Nanobody design against a Phenylobacterium DnaA-domain protein

A methionine at the end of a helix, flanked by an alanine and a loop glycine, was the landmark of this site, with hydrophobic and charged side chains on the helices around it. The target was a chromosomal replication initiator DnaA C-terminal domain-containing protein from an unclassified Phenylobacterium, and the binder was a 116-residue nanobody. All structures and binding changes described here came from computation, with no laboratory measurement.

Target sequence: MWRGGSSEIVRRRWGHTEARARAAWVLAADLAADAMGADMRKVVQHHTGGRGRTVDDRTAQARKLACYLGSVTADVAPERLGQASGLNRATIHKHCRWVEDQRDRPEFDALVQKLEAVLIGMCARVVLANLAELEEGEA

Starting nanobody: QVQLVESGGGLVQPGGRLRLSCAASGFTLLVNYVQWYRQSPGTERELVAAIDAGSFNTDYGDSVKGRFTISRDNAKTTVYLEMNSLKPEDTATYYCSAKRSGTTYWGRGTQVTVSS

Here is the predicted structure of the unmutated complex.
């Protein structure tokens, strides 16, 4: 029997394509922005090569949480998540560690658990919608 | 259907205190950034306080800092605004709001009147 049932299947499939990695990143960013009171557009902004740019604390925290949800929860490979987010691998690792450390706080851990469940559900609905379109038309 | 409901408003004397509550149906306040706003007749709606879902950050309007406290209950189903040292200028309709996927949701408001 597969580990984790349908949620594990959804997580594994999201790590396989660039398009699905981008979708997972955008969904993760939307959830994180709603949680932190950030502007989702600022969370998804690419900052390659930028210097001296300052983001507010809410956007910074939302981006860290979105990295965690995309990498850990949706199981998007570091290279794919980097392409989707515009963040380098070292930054993604640092953000995920920050979130893991914050999960020692019970109320934050509960928030993350809920966001994980929501993200997995969203990803599953996207997969099912794509299958329905494939059955109705050409890919 | 998404609905926010405020409660706890009323008439109170200057220096008094009130506790407002905001509850939601159709989504969970556990995962949402929540704000309190107020509006007096003839004025623009102004931000009073805000709290993120993780309770990392709270924000307050300058006129209420040190007097008002925003918080969540243990189950994260209700957001509170504790209002202390109330002044006549705090008289307003108080609204809670939450954002979800780019849409801002508002309650109908609860009236707070501070009068001698």
């Amino acid at each position: 029997m597969w580990r984790g049932g349908s949620s594990e299947i959804v997580r594994r499939r999201w790590g396989h394509t660039e398009a699905r990695a981008r979708a997972a990143w955008v969904l993760a960013a939307d959830l994180a922005a709603d949680a932190m009171g950030a502007d989702m557009r600022k969370v998804v902004q690419h900052h390659t090569g930028g210097r001296g740019r300052t983001v507010d604390d809410r956007t910074a925290q939302a981006r860290k949480l979105a990295c965690y949800l995309g990498s850990v929860t949706a199981d998007v490979a570091p290279e794919r998540l980097g392409q989707a987010s515009g963040l380098n691998r070292a930054t993604i690792h640092k953000h995920c560690r920050w979130v893991e450390d914050q999960r020692d706080r019970p109320e934050f851990d509960a928030l993350v658990q809920k966001l994980e469940a929501v993200l997995i559900g969203m990803c599953a609905r996207v997969v099912l919608a794509n299958l329905a379109e494939l059955e109705e038309g050409e890919a | 259907q998404v609905q926010l409901v405020e409660s706890g408003g009323g008439l109170v004397q200057p220096g008094g205190r009130l506790r407002l509550s905001c509850a939601a149906s159709g989504f969970t306040l556990l995962v949402n950034y929540v704000q309190w706003y107020r509006q007096s007749p003839g004025t623009e709606r102004e931000l009073v306080a805000a709290i993120d879902a993780g309770s990392f950050n709270t924000d307050y309007g300058d006129s209420v800092k040190g007097r008002f406290t925003i918080s969540r209950d243990n189950a994260k189903t209700t957001v509170y605004l504790e209002m202390n040292s109330l002044k006549p200028e705090d008289t307003a309709t108080y609204y809670c709001s939450a954002k979800r996927s780019g849409t801002t949701y508002w309650g109908r408001g609860t009236q707070v009147t501070v009068s001698s």

Numbering runs sequentially along each chain and follows no antibody scheme. In the starting model, the nanobody's Tyr33 and Ala53 formed backbone-to-backbone hydrogen bonds with the target's Asp34 and Ala35, next to that methionine, Met36. A script chose the substitutions, all in the nanobody, and each round was compared with the incumbent, the best design up to then.

Round 1 tested Asp59Glu in CDR2, where the aspartate formed a salt bridge with the target's Arg58. The modelled interaction got weaker, and the variant could not be placed reliably on the target. Glutamate keeps the charge but adds a methylene, so the salt bridge may have depended on the shorter reach.

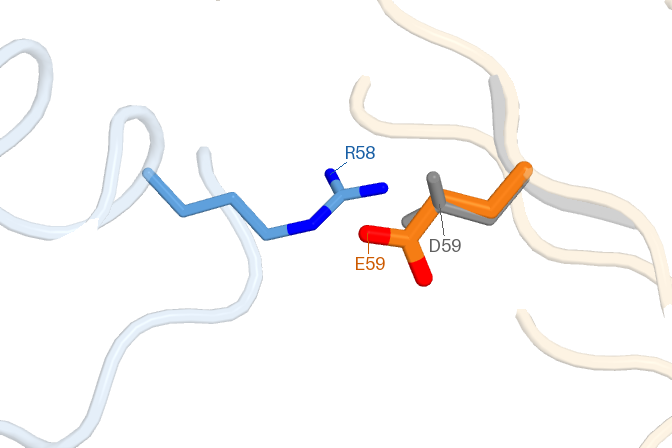
Asp59Glu overlaid on the earlier pose near the target's Arg58, with the old side chain gray, the new one orange and target residues blue. These views use one predicted model apiece and draw its polar contacts as dashes; only those that persist from model to model count as bonds in the text.

Round 2 brought Asn57Phe/Thr58Glu, also in CDR2. Asn57 hydrogen-bonded to the target's Gln61, while Thr58 made no lasting contact. Predicted affinity fell, and no dependable pose emerged. A phenyl ring cannot replace the amide's hydrogen bond, though the added negative charge could also have contributed.

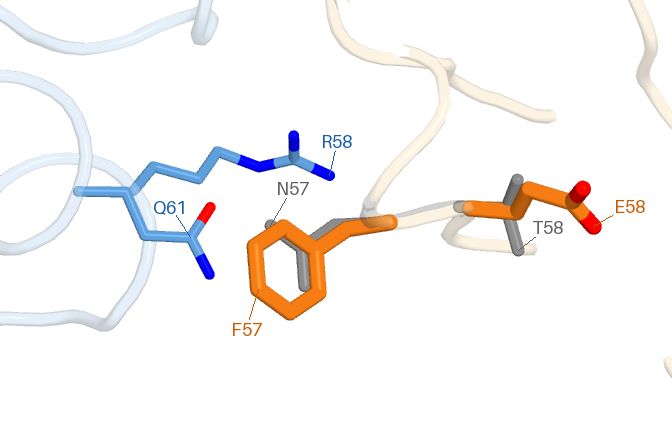
Asn57Phe/Thr58Glu overlaid on the earlier pose, with the target's Arg58 and Gln61.

In round 3 the substitutions were Phe56Gln/Ser101Thr. Phe56 in CDR2 lay against the target's Met36, Trp98, Gln102, Arg105 and Phe108. Ser101 in CDR3 hydrogen-bonded to the target's Asp30 and had a backbone hydrogen bond to Asp34. The variant was a poorer predicted binder, with an uncertain placement. Glutamine probably covered the partly aromatic patch less well, and threonine's extra methyl may have disturbed the hydroxyl's geometry.

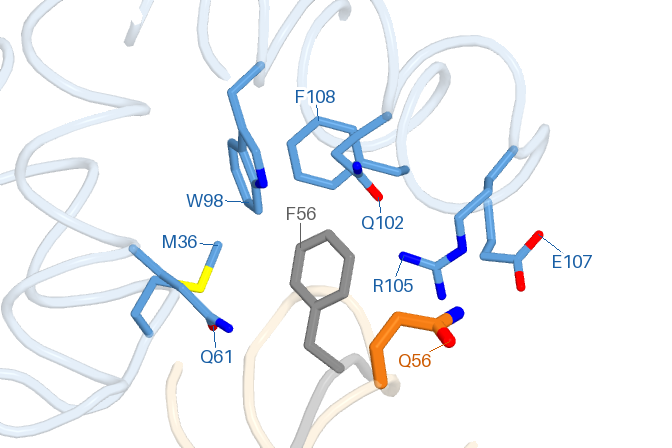
Phe56Gln overlaid on the earlier pose, among the target's Met36, Trp98, Gln102, Arg105 and Phe108.

Round 4 combined Leu30Ser/Arg100Ser. Leu30 in CDR1 rested on the target's Lys114, and Arg100 in CDR3 only grazed Asp34. The pair was computed to be unfavorable and left the binding mode unresolved. It removed both a nonpolar contact and a positive charge near an acidic residue, and the effects could not be separated.

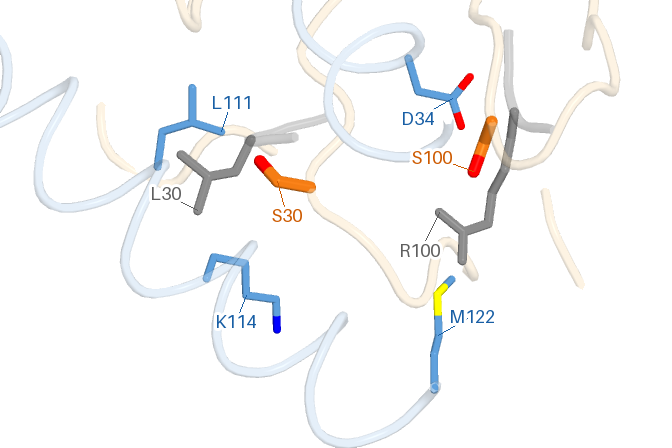
Leu30Ser/Arg100Ser overlaid on the earlier pose, with the target's Asp34, Leu111, Lys114 and Met122.

Asp52Tyr/Asp59Ala followed in round 5. Of these CDR2 aspartates, Asp52 sat against the target's Met36 and Asp59 paired with Arg58. The variant ranked lower, without a convincing model of the complex. Alanine cannot form the salt bridge, and tyrosine may have been too bulky beside Met36. Either could account for the loss.

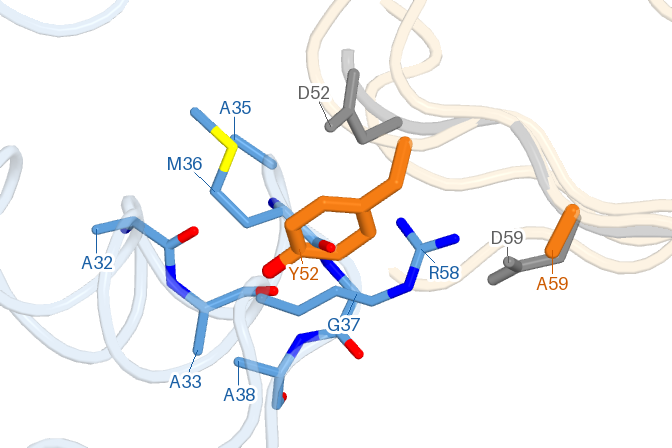
Asp52Tyr/Asp59Ala overlaid on the earlier pose, with the target's Ala35, Met36, Gly37 and Arg58.

Round 6 tried Gly54Lys/Arg100His. Gly54 in CDR2 lightly brushed the target's Arg105, Glu107 and Leu111, as Arg100 did Asp34. Predicted binding weakened, and the pose became uncertain. Glycine permits backbone angles that other residues resist, so lysine may have strained the loop, while histidine would have given up most of the charge at position 100.

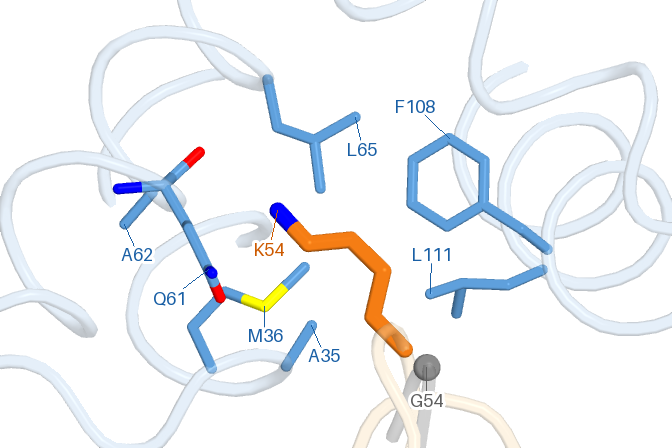
Gly54Lys overlaid on the earlier pose, near the target's Met36, Phe108 and Leu111.

Round 7 made a single substitution in CDR3, Lys99Asn, at a residue in marginal contact with the target's Asp34. Predicted affinity rose, and the variant became the incumbent. Asn99 touched Asp34 just as faintly, so the contacts did not explain the gain. An effect on the loop's own conformation was one possibility.

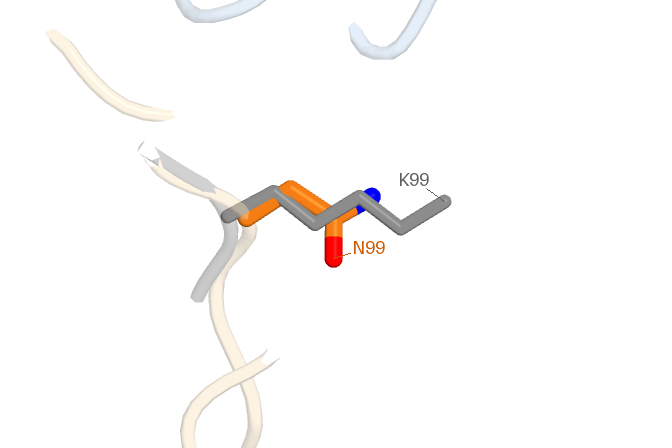
Lys99Asn, with no target residue close enough to be drawn.

Round 8 introduced Val31Arg/Ser55Lys. Val31 in CDR1 nestled against the target's Leu111, Lys114 and Leu115, and Ser55 in CDR2 had a backbone hydrogen bond to Arg105. The modelled interaction got much weaker, with no trustworthy pose. Both substitutions put positive charge near a basic target residue, and arginine also replaced a hydrophobic group facing leucines, so either may have been mismatched.

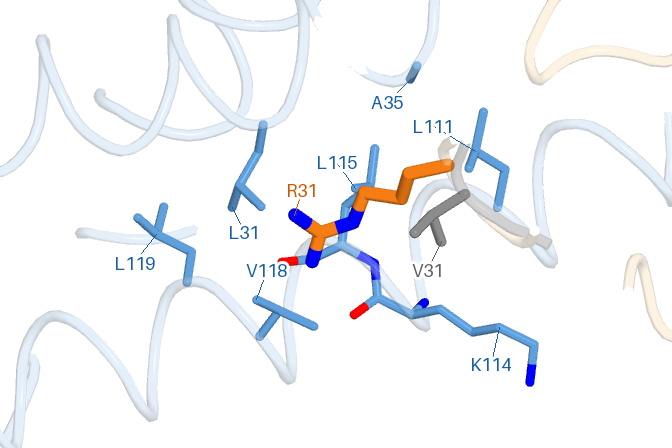
Val31Arg overlaid on the earlier pose, with the target's Leu111, Lys114, Leu115 and Val118.

Ala53Val/Phe56Ala made up round 9. Besides its backbone bond to the target's Ala35, Ala53 fitted against that residue and Leu111. Phe56 now contacted the target's Trp98, Gln102 and Arg105. This variant was a far poorer predicted binder and lacked a settled position. A branched valine might have pushed the paired backbones apart, while alanine at position 56 gave up the ring's broad surface.

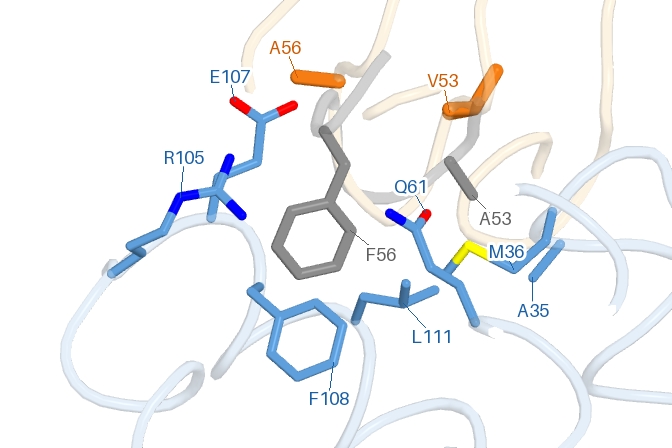
Ala53Val/Phe56Ala overlaid on the earlier pose, with the target's Ala35, Met36, Arg105, Phe108 and Leu111.

Round 10 tested Leu30Ser/Asn32His in CDR1. Leu30 leaned on the target's Lys114, and Asn32 just reached Asp34 and Ala35. The combination was computed to be favorable and joined Asn99 in the incumbent. Ser30 hydrogen-bonded to Lys114, and His32 made fuller contact with Asp34. A hydroxyl suits a lysine's amino group, and an imidazole offers a polar surface to a carboxylate, so both may have helped. Leu30Ser had also been part of the loss in round 4, which suggested that Arg100Ser was responsible there or that the serine depended on its background.

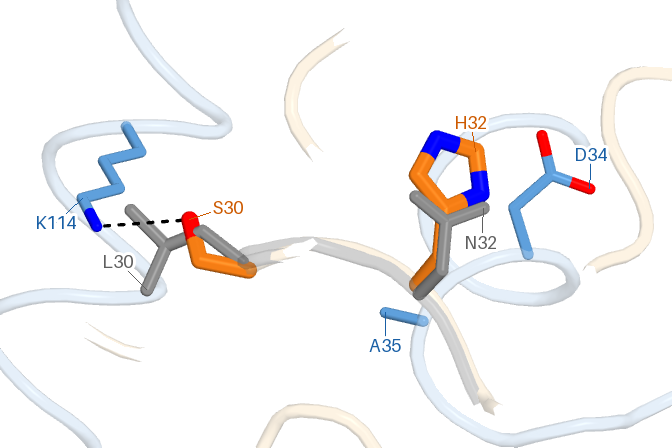
Leu30Ser/Asn32His with the target's Asp34, Ala35 and Lys114.

In round 11, Gly54Thr/Ser55Gln altered CDR2. Gly54 by then had a backbone hydrogen bond to the target's Arg105, which Ser55 only skimmed. Predicted affinity fell sharply, and no reliable complex was obtained. As in round 6, replacing the glycine may have distorted the loop, although the longer glutamine could have shared the blame.

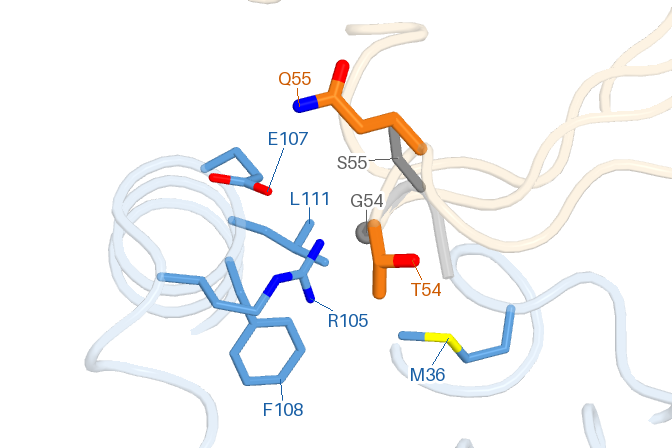
Gly54Thr/Ser55Gln overlaid on the earlier pose, with the target's Met36, Arg105, Glu107, Phe108 and Leu111.

Round 12 examined Ser101Tyr, at the serine that hydrogen-bonded to the target's Asp30 and Asp34. It ranked far lower. Tyr101 kept the backbone bond to Asp34 and reached the target's Met122, but the bond to Asp30 disappeared, as did a contact between the nanobody's Phe56 and the target's Gln61. The new packing apparently could not make up for a small, precisely placed hydroxyl, a reading also compatible with the threonine in round 3.

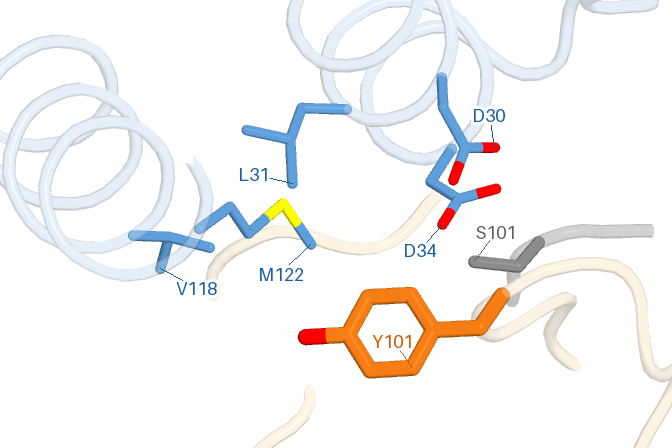
Ser101Tyr with the target's Asp30, Leu31, Asp34, Val118 and Met122.

Round 13 paired Tyr33Lys/Phe56Leu. Tyr33 in CDR1 had its backbone bond to the target's Asp34, covered Met36, Gly37 and Arg58, and also hydrogen-bonded to Arg58. Phe56 touched the target's Gln61, Trp98, Gln102 and Arg105. The pair was computed to be strongly unfavorable, and the nanobody's placement was unclear. Both aromatic rings were gone, and Lys33 may have been repelled by Arg58. Every variant lacking Phe56 had fared worse in prediction, but each carried a second substitution.

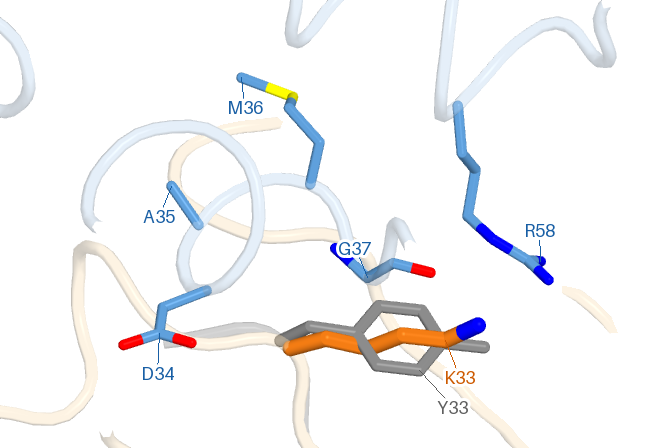
Tyr33Lys overlaid on the earlier pose, with the target's Asp34, Ala35, Met36, Gly37 and Arg58.

His32Lys was the substitution in round 14, where the histidine lay against the target's Asp34. The modelled interaction weakened greatly, and no credible pose remained. A positive charge near an aspartate was not enough. Since asparagine and histidine had both supported a pose, the position seemed to prefer a compact, planar polar group to a long, flexible one.

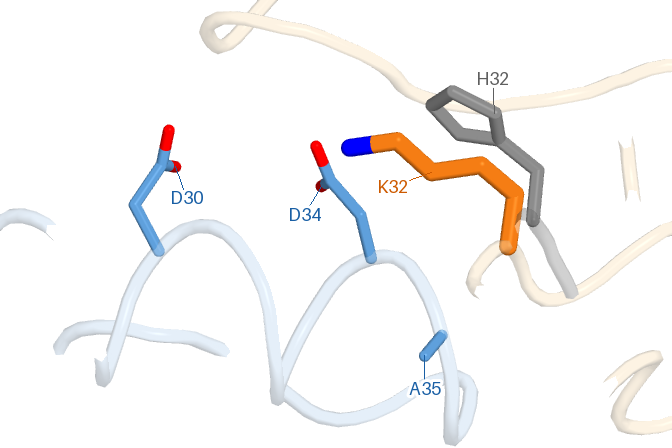
His32Lys overlaid on the earlier pose, with the target's Asp30, Asp34 and Ala35.

Round 15 tried Gly54Trp, replacing the glycine whose backbone bonded to the target's Arg105. Predicted affinity fell. Trp54 did settle against the target's Met36, Phe108 and Leu111, but the Arg105 bond was lost and the nanobody's Phe56 left Gln61 and Trp98. The indole suited that hydrophobic patch chemically, yet probably displaced the loop. With the lysine and threonine variants, this pointed to a preference for glycine here.

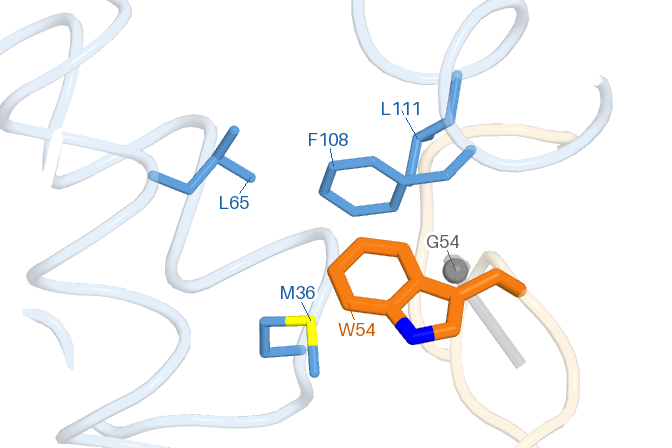
Gly54Trp with the target's Met36, Leu65, Phe108 and Leu111.

Round 16 combined Val31Leu/Ser55Pro. Val31 contacted the target's Leu111, Lys114 and Leu115, while Ser55 had only a glancing contact with Arg105. The variant was a far better predicted binder and took over as incumbent. Pro55 lay against the target's Arg105 and Phe108, and Leu31 retained only Lys114. The nanobody's Phe56 gained the target's Glu107 and left Gln61 and Trp98, and Ser30 lost its bond to Lys114. Proline may have stiffened the loop while offering a compact nonpolar surface that serine, lysine and glutamine lacked. Leucine kept position 31 hydrophobic, and neither substitution was tested alone.

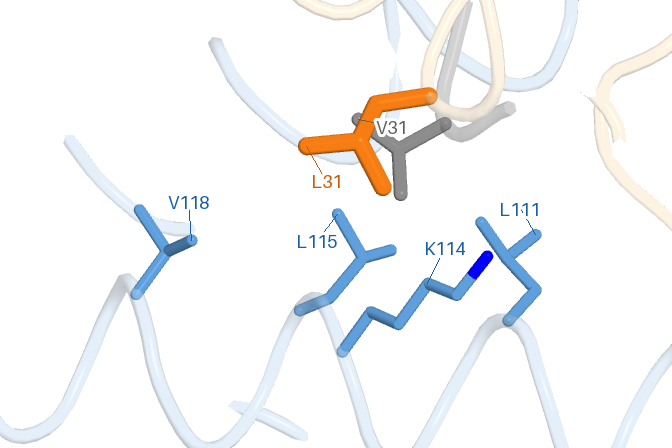
Val31Leu with the target's Leu111, Lys114, Leu115 and Val118.

That design, carrying Leu30Ser/Val31Leu/Asn32His/Ser55Pro/Lys99Asn, was the best overall. It ranked far above the start, and its interface was predicted with confidence.

Final nanobody: QVQLVESGGGLVQPGGRLRLSCAASGFTLSLHYVQWYRQSPGTERELVAAIDAGPFNTDYGDSVKGRFTISRDNAKTTVYLEMNSLKPEDTATYYCSANRSGTTYWGRGTQVTVSS

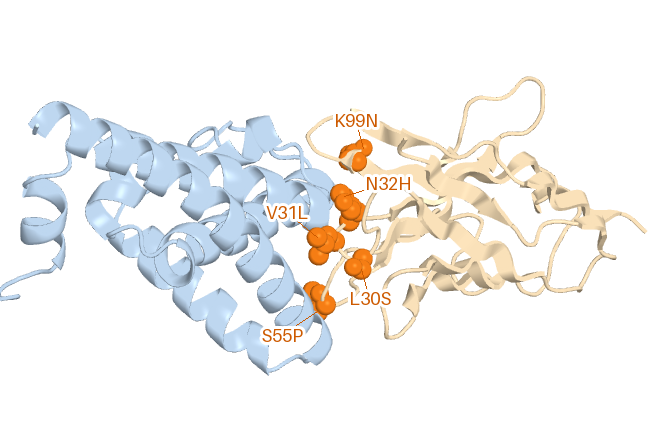
The whole final complex, with the target pale blue, the nanobody pale orange and side chains that differ from the start as orange spheres.

The predictions favored a binder whose Tyr33 and Ala53 paired with the target's backbone at Asp34 and Ala35, with the tyrosine ring over Met36, Gly37 and Arg58 and the small alanine against Leu111. On the target's acidic side, they favored the nanobody's Ser101 bonding to Asp30 and Asp34, and His32 against Asp34. Elsewhere they favored a hydrophobic residue at 31 beside the target's Lys114, and a Gly54, Pro55, Phe56 loop facing Arg105, Glu107 and Phe108. Asn99 was preferred to lysine for unclear reasons. Asp59 was preferred to glutamate early on, although its salt bridge was not among the final contacts.

The clearest things to avoid, each computed to be unfavorable on its own, were lysine at 32 and bulky aromatics at 54 or 101, even where they added packing. Paired substitutions argued more tentatively against removing Tyr33 or Phe56, enlarging Ala53, or putting positive charge near the target's Arg58, Arg105 and Lys114.